# Mutating a minibinder against a Sporosarcina monooxygenase

The target is antibiotic biosynthesis monooxygenase from Sporosarcina.

Target sequence: MNIYITTGTIDFMEKVKDKYVDESILLMNGGGHTLLLHETNGKSVFQTPRKYEVVGAFGELTEPGFFALDNVAVTDEGKPIFEHQYKELGQKIQDIPGFTAFRLLRPVGSDTYIVLTEWTDKRLYDLWRNSPGYKLTNPSDFKDQGGMTLHIFTSAPYTATYKTPTEEV

Starting binder sequence: GEEYKFPVKNEQQLEKAFEILDKFRMEHFDEPDLDLYLEPGPDSIRVGADPDDPDQRKFINSMKRLFQ

This is the structural model for those sequences.
């Protein structure tokens, strides 16, 4: 299973999504741009795709929703440790109110993982993110067998948030 | 292709960058799966393109002018 991501203006991205009605494509807005996410076992339908392999999954990605994309650039040596710790995150947080889906995305031809979580709304995501149990992308959570902290991030992780645009009457 | 990273000063720069990308996409609508992209980050944008392709080189040069 692959996920292909492309970014653009809302008008252009809506046209691309509407062209491929038989494909599983989500459209979401955030940070001054629009993102399309295409989940498929096949090839991308995008002109300018960024390719990811799905290496962890929980639930189904649906619209409408609120989406948090945690961008994590990981050293080559740190990749197995990072994937091992996060591939089952969805199962670990499945009972948190508002959580609906999870994908751990391994980059293909690039260096930045995406930890994708989907929520019913921003409010419930914010409650989780600010909770004592939130430890996503915490460098101190990566330890060797001797308990020493491993430095696996090549740059500071960051979160981009998006939501399905809503039509207003 | 090659990857470039530019600091982003404001949202207007991002909007213009995506408008330039839309123009490129319209001029190349028959070409799927290009190794070309814009990836926004918190303070920067990553731009991927093939500088050996003349049209993608023009795209890169437009990004350099926009962000520098």
């Amino acid at each position: 299973m692959n996920i292909y991501i492309t970014t653009g203006t809302i008008d252009f991205m809506e046209k691309v999504k509407d062209k491929y009605v038989d494909e599983s494509i989500l459209l979401m807005n955030g940070g001054g741009h629009t993102l399309l996410l295409h989940e498929t076992n096949g090839k991308s339908v995008f002109q300018t795709p960024r390719k990811y392999e799905v290496v962890g999954a929980f639930g189904e990605l649906t619209e409408p929703g609120f989406f948090a994309l945690d961008n994590v650039a990981v050293t080559d040596e740190g990749k197995p440790i990072f994937e091992h710790q996060y591939k089952e995150l969805g199962q670990k947080i499945q009972d948190i109110p508002g959580f609906t889906a999870f994908r751990l995305l391994r980059p293909v031809g690039s260096d930045t993982y995406i930890v994708l979580t989907e929520w019913t709304d921003k409010r419930l995501y914010d409650l989780w993110r600010n909770s004592p149990g939130y430890k996503l992308t915490n460098p101190s959570d990566f330890k060797d067998q001797g308990g020493m902290t491993l430095h696996i991030f090549t740059s500071a992780p960051y979160t981009a948030t998006y939501k399905t645009p809503t039509e207003e009457v | 292709g090659e990857e470039y990273k530019f600091p982003v000063k404001n949202e207007q720069q991002l909007e213009k960058a995506f408008e330039i990308l839309d123009k490129f996409r319209m001029e190349h609508f028959d070409e799927p799966d290009l190794d070309l992209y814009l990836e926004p980050g918190p303070d920067s944008i990553r731009v991927g393109a093939d500088p050996d392709d003349p049209d993608q080189r023009k795209f890169i040069n437009s990004m350099k002018r926009l962000f520098q």

However plausible they look, all structures and binding effects here are computed, not measured.

## Trial 1: L36E + Y37L

Q: The starting binder is the first incumbent, or best design so far. Its loop residue Leu36 rests against target Thr48, and strand residue Tyr37 against target Arg50. What do glutamate and leucine do there?

A: The pair is predicted to weaken binding and yields no reliable pose. A charge beside Thr48 or the missing ring beside Arg50 could be responsible.

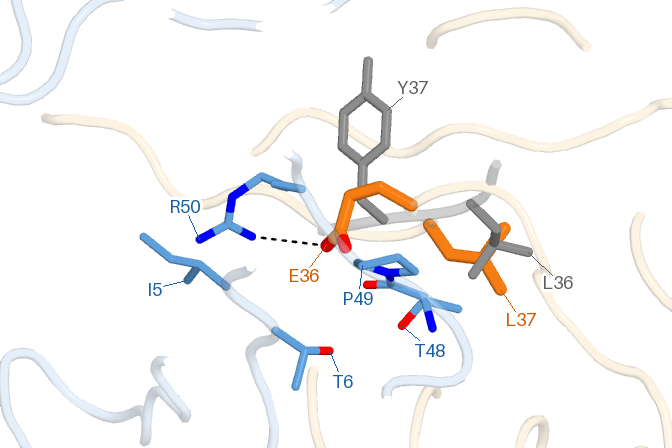
L36E + Y37L near target Thr48 and Arg50, with old side chains gray, new ones orange and target residues blue. Throughout, dashed lines are the polar contacts of just the one model drawn; a bond that most other predictions lack is treated as absent in the text.

## Trial 2: R25Y

Q: Arg25, in the binder's first helix, hydrogen-bonds to target Thr6, Thr48 and the Thr7 backbone. It also lies against target Phe12 and Gln47, bonding to the latter through its own backbone. How does tyrosine compare?

A: It ranks far worse, and the binder cannot be placed with confidence. A rigid ring with a single hydroxyl probably cannot reproduce arginine's fan of hydrogen bonds.

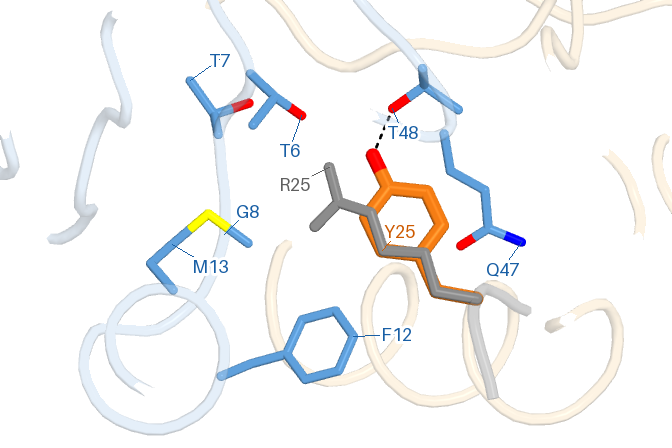
R25Y amid target Thr6, Thr7, Phe12, Gln47 and Thr48.

## Trial 3: R25Y + P42L

Q: What if the same mutation at the binder's hydrogen-bonding Arg25 accompanies leucine at Pro42, a loop residue touching target Tyr158?

A: This is predicted to be strongly deleterious, again without a dependable pose. R25Y alone does as much, so the trial says little about P42L.

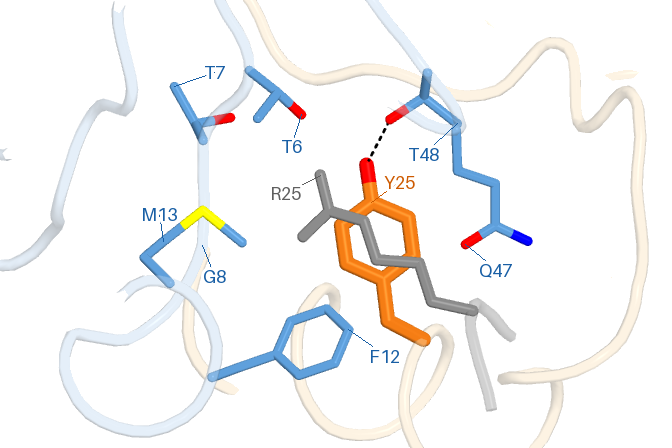
R25Y with target Thr6, Thr7, Phe12, Gln47 and Thr48.

## Trial 4: L34M + L38R

Q: Binder Leu34, in a loop, pairs backbone to backbone with target Gln47, while the backbone of strand residue Leu38 bonds to target Thr7. What follows from methionine and arginine?

A: The variant is predicted to destabilize the complex greatly, and its placement is uncertain. Backbone bonds need no particular side chain, so the leucines may help shape the binder, or the new charge may fit poorly.

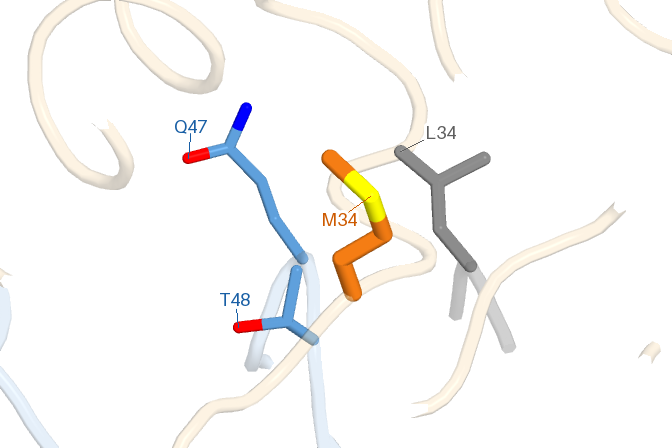
L34M near target Gln47 and Thr48, with the variant laid onto the earlier design's pose.

## Trial 5: E3D + F18Q

Q: Binder Glu3, on the first strand, has no lasting target contact, whereas helix residue Phe18 covers target Thr7, Gly8 and His33. How do aspartate and glutamine fare?

A: They are predicted to be neutral, and the incumbent stays. Gln18 still meets Gly8 and His33 and bonds to the target's Gly32 backbone. Binder Leu14 reaches Gly32, and Leu38 trades its bond to Thr7 for packing. These gains may offset the lost ring.

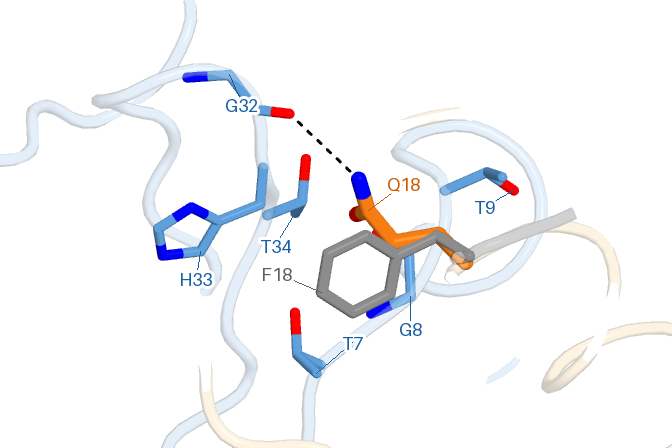
F18Q beside target Thr7, Gly8, Gly32 and His33.

## Trial 6: D22G + L34Q

Q: Binder helix residue Asp22 hydrogen-bonds to target Thr9 and touches Phe12; binder Leu34 pairs with the target's Gln47 backbone. What happens with glycine and glutamine?

A: The design ranks far worse, with no trustworthy pose. Glycine removes the polar side chain and may loosen the helix, although L34Q could also contribute.

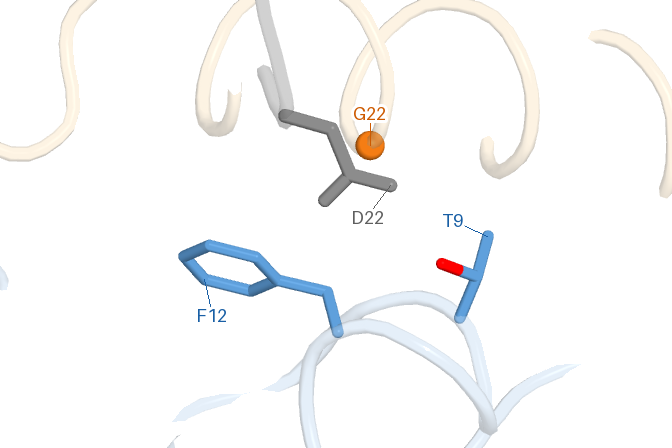
D22G next to target Thr9 and Phe12.

## Trial 7: E31T + E39R

Q: Binder loop residue Glu31 grazes target Gln47, and strand residue Glu39 forms a salt bridge with target Arg50. What is the effect of threonine and arginine?

A: Together they are predicted to weaken binding. Thr31 remains marginal, Arg39 puts positive charge against Arg50, and binder Asp33 loses its backbone bond to target Phe46. Repulsion replacing attraction is the likeliest cause.

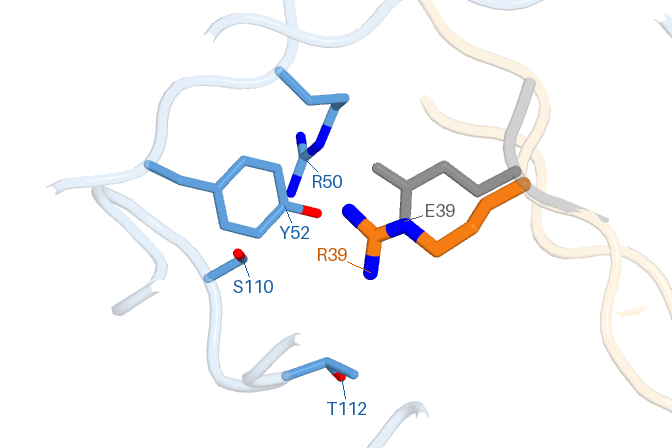
E39R with target Arg50, Tyr52, Ser110 and Thr112.

## Trial 8: P32Y

Q: Pro32, in a binder loop, only brushes target Phe46 and Gln47. What does tyrosine do here?

A: The mutation is predicted to be deleterious. Tyr32 reaches target Phe12, but binder Arg25 stops packing against Gln47 and binder Asp33 loses its bond to Phe46. The ring seems to gain its contact at its neighbors' expense.

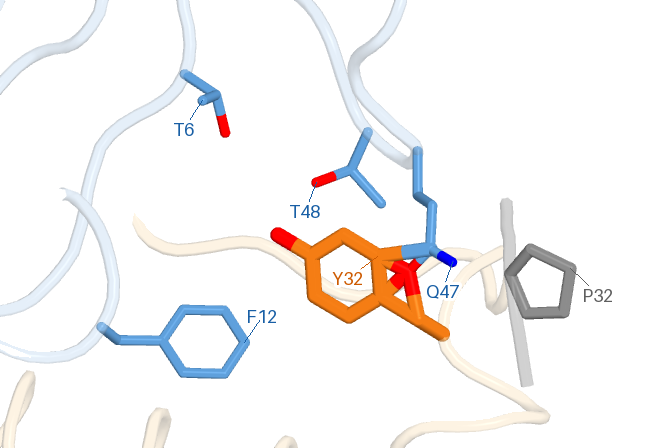
P32Y near target Phe12 and Gln47, with the old binder laid onto the new pose.

## Trial 9: G41Q

Q: Gly41, on the binder's second strand, scarcely meets target Tyr158. How does glutamine change matters?

A: G41Q is predicted to strengthen binding and enters the incumbent. Gln41 lies against Tyr158, probably covering aromatic surface that glycine leaves exposed.

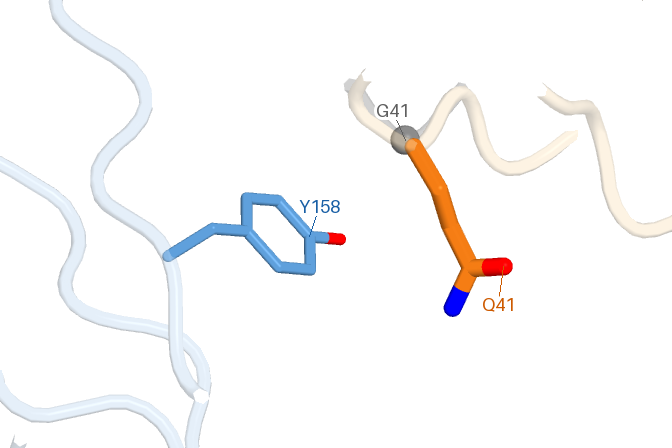
G41Q beside target Tyr158.

## Trial 10: F29S + E31Q

Q: Binder loop residues Phe29 and Glu31 both skim target Gln47. What comes of serine and glutamine?

A: The pair ranks better and is carried forward. Ser29 stays peripheral, while the Gln31 backbone bonds to Gln47. Backbone bonds from binder Arg25 to Gln47 and binder Asp33 to target Phe46 disappear, so the contacts do not clearly explain the gain.

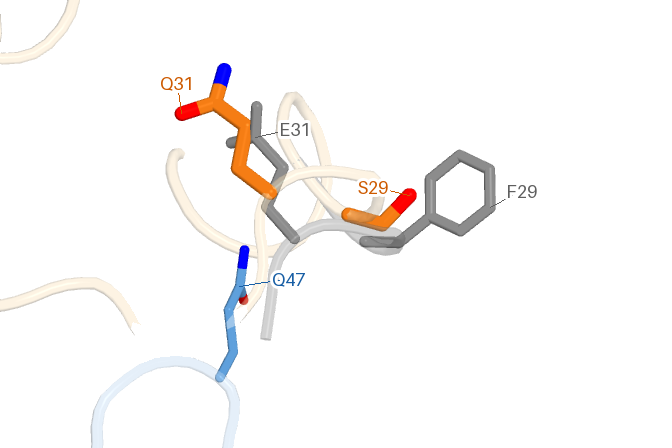
F29S + E31Q around target Gln47.

## Trial 11: E11R + R25G

Q: In the binder's helix, Glu11 touches target Gly31, and Arg25 bonds to target Thr6, Thr7 and Thr48. How do arginine and glycine compare?

A: A large weakening of binding is predicted. The binder adopts a different pose, with Arg11 only grazing target Pro49, Lys51 and Gly109, and Gly25 barely reaching Gly31. As with R25Y, losing arginine's hydrogen bonds is the likely problem, though E11R may add to it.

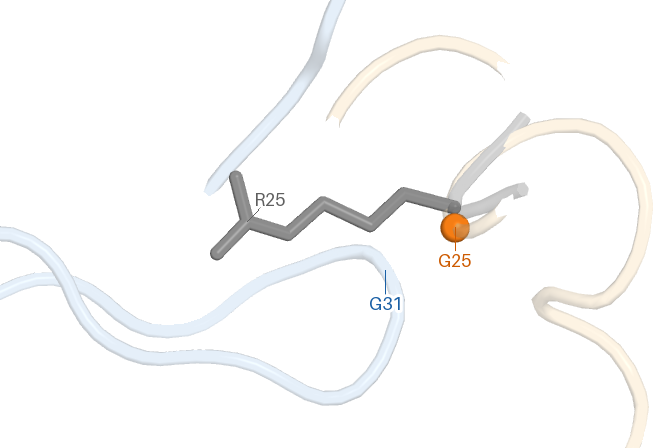
R25G near target Gly31, with the old binder laid onto the new pose.

## Trial 12: F18M + Y37W

Q: Binder Phe18 sits on target Thr7, Gly8 and His33, and binder Tyr37 on target Arg50. What do methionine and tryptophan bring?

A: They are predicted to stabilize the complex, and both join the incumbent. Met18 keeps those partners and adds target Thr9, while Trp37 stays on Arg50. Binder Leu34 now packs against target Gln47 and Thr48, and Leu38 loses its bond to Thr7. Flexible methionine may follow the surface better, and a larger ring may suit arginine's flat cation, but their shares cannot be separated.

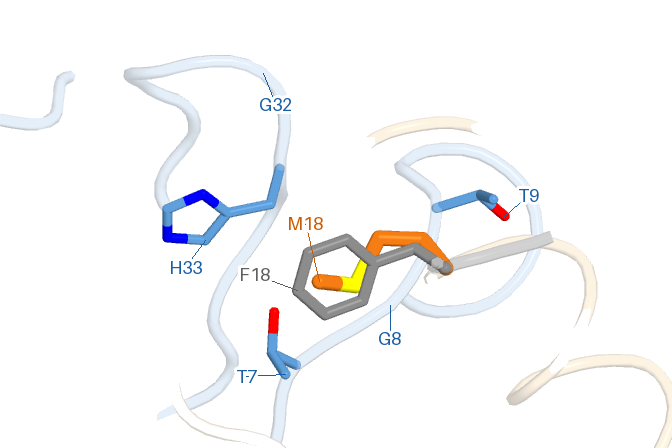
F18M over target Thr7, Gly8, Thr9 and His33.

## Trial 13: S29T + D33V

Q: In the binder's loop, Ser29 hardly touches target Gln47, while Asp33 pairs with its backbone. What if they become threonine and valine?

A: The ranking is about the same, so neither is kept. Thr29 remains peripheral, and Val33 loses the bond, merely brushing target Phe46 and Gln47. That bond appears dispensable here.

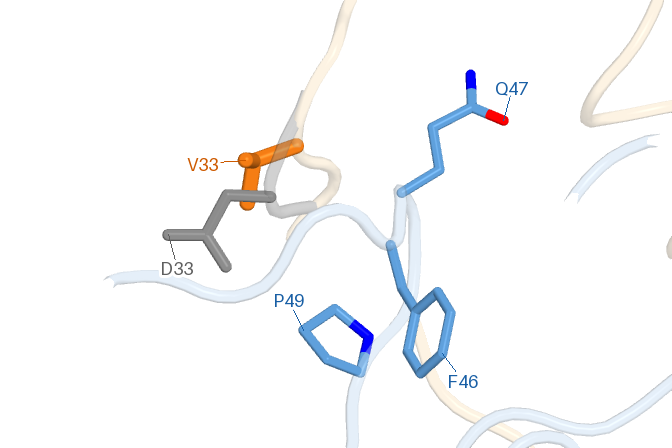
D33V near target Phe46, Gln47 and Pro49.

## Trial 14: P32K + L38I

Q: Binder Pro32 has only a glancing contact with target Gln47, as does binder Leu38 with target Thr7. How do lysine and isoleucine perform?

A: The combination is predicted to be beneficial and becomes the incumbent. Lys32 hydrogen-bonds to target Tyr20, while Ile38 stays marginal. The backbone bonds from binder Arg25 to Gln47 and Asp33 to target Phe46 return, though binder Leu34 loses its packing. Slender lysine may reach a partner without the disruption seen with tyrosine, but L38I could also help.

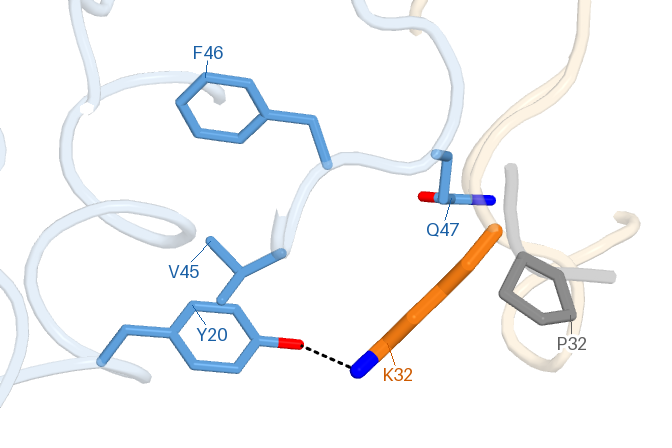
P32K with target Tyr20, Val45, Phe46 and Gln47.

## Trial 15: M26A

Q: Binder helix residue Met26 leans on target Phe12. What does alanine do in its place?

A: M26A is predicted to be neutral and is not adopted. Ala26 barely reaches Phe12, suggesting that this packing adds little, perhaps because binder Asp22 and Arg25 also cover the ring.

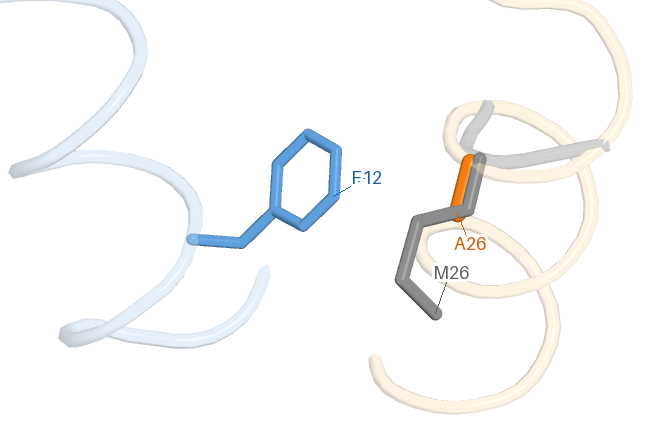
M26A beside target Phe12.

## Trial 16: E15K + Q31E

Q: Binder helix residue Glu15 contacts target Gly32, and the backbone of binder Gln31 bonds to target Gln47. What follows from lysine and a return to glutamate?

A: Predicted binding is essentially unchanged, and the incumbent stands. Lys15 only grazes target Thr9 and Gly32, Glu31 loses the bond, and binder Lys32 gains packing on target Val45. Neither lost contact seems essential.

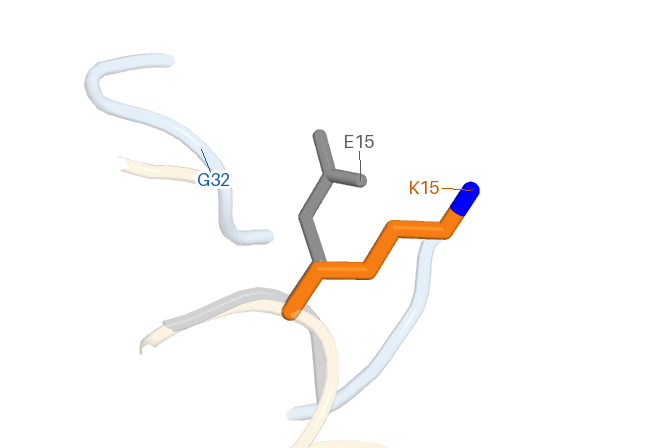
E15K near target Gly32.

## The final design

The best design comes from trial 14. It carries F18M + F29S + E31Q + P32K + Y37W + L38I + G41Q and ranks far better than the start, with a confidently predicted interface.

Final binder sequence: GEEYKFPVKNEQQLEKAMEILDKFRMEHSDQKDLDLWIEPQPDSIRVGADPDDPDQRKFINSMKRLFQ

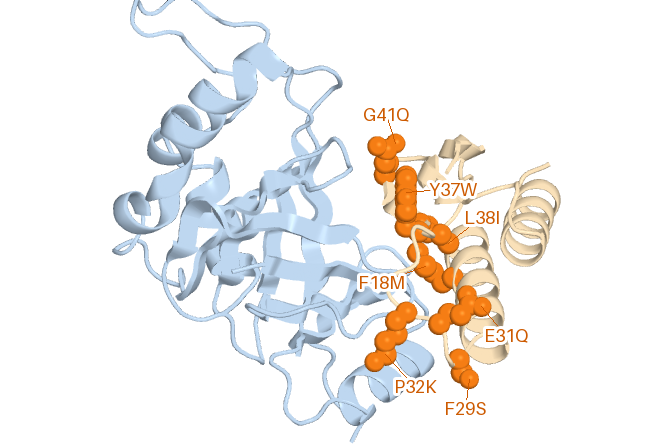
The final complex, with the target pale blue, the binder pale orange and side chains that differ from the start as orange spheres.

## What this target wants

The predictions favor a binder helix with arginine at 25, bonding to target Thr6, Thr7 and Thr48. On less direct evidence, they also favor aspartate at 22 against target Thr9. Methionine suits position 18, over target Thr7 to Thr9 and His33, although an aromatic or polar side chain is tolerated.

Along the binder's second strand, they favor an aromatic ring at 37 and an acid at 39, both facing target Arg50, and glutamine at 41 against target Tyr158. The preceding loop does best running along target Phe46 and Gln47, with lysine at 32 reaching target Tyr20 and leucines kept at 34 and 36. Binder positions 15, 26, 29, 31 and 33 appear more forgiving.

The clearest things to avoid are replacing binder Arg25 and putting tyrosine at 32. Positive charge at 38 or 39, an acid at 36 and glycine at 22 are also suspect, though each appears only alongside another mutation.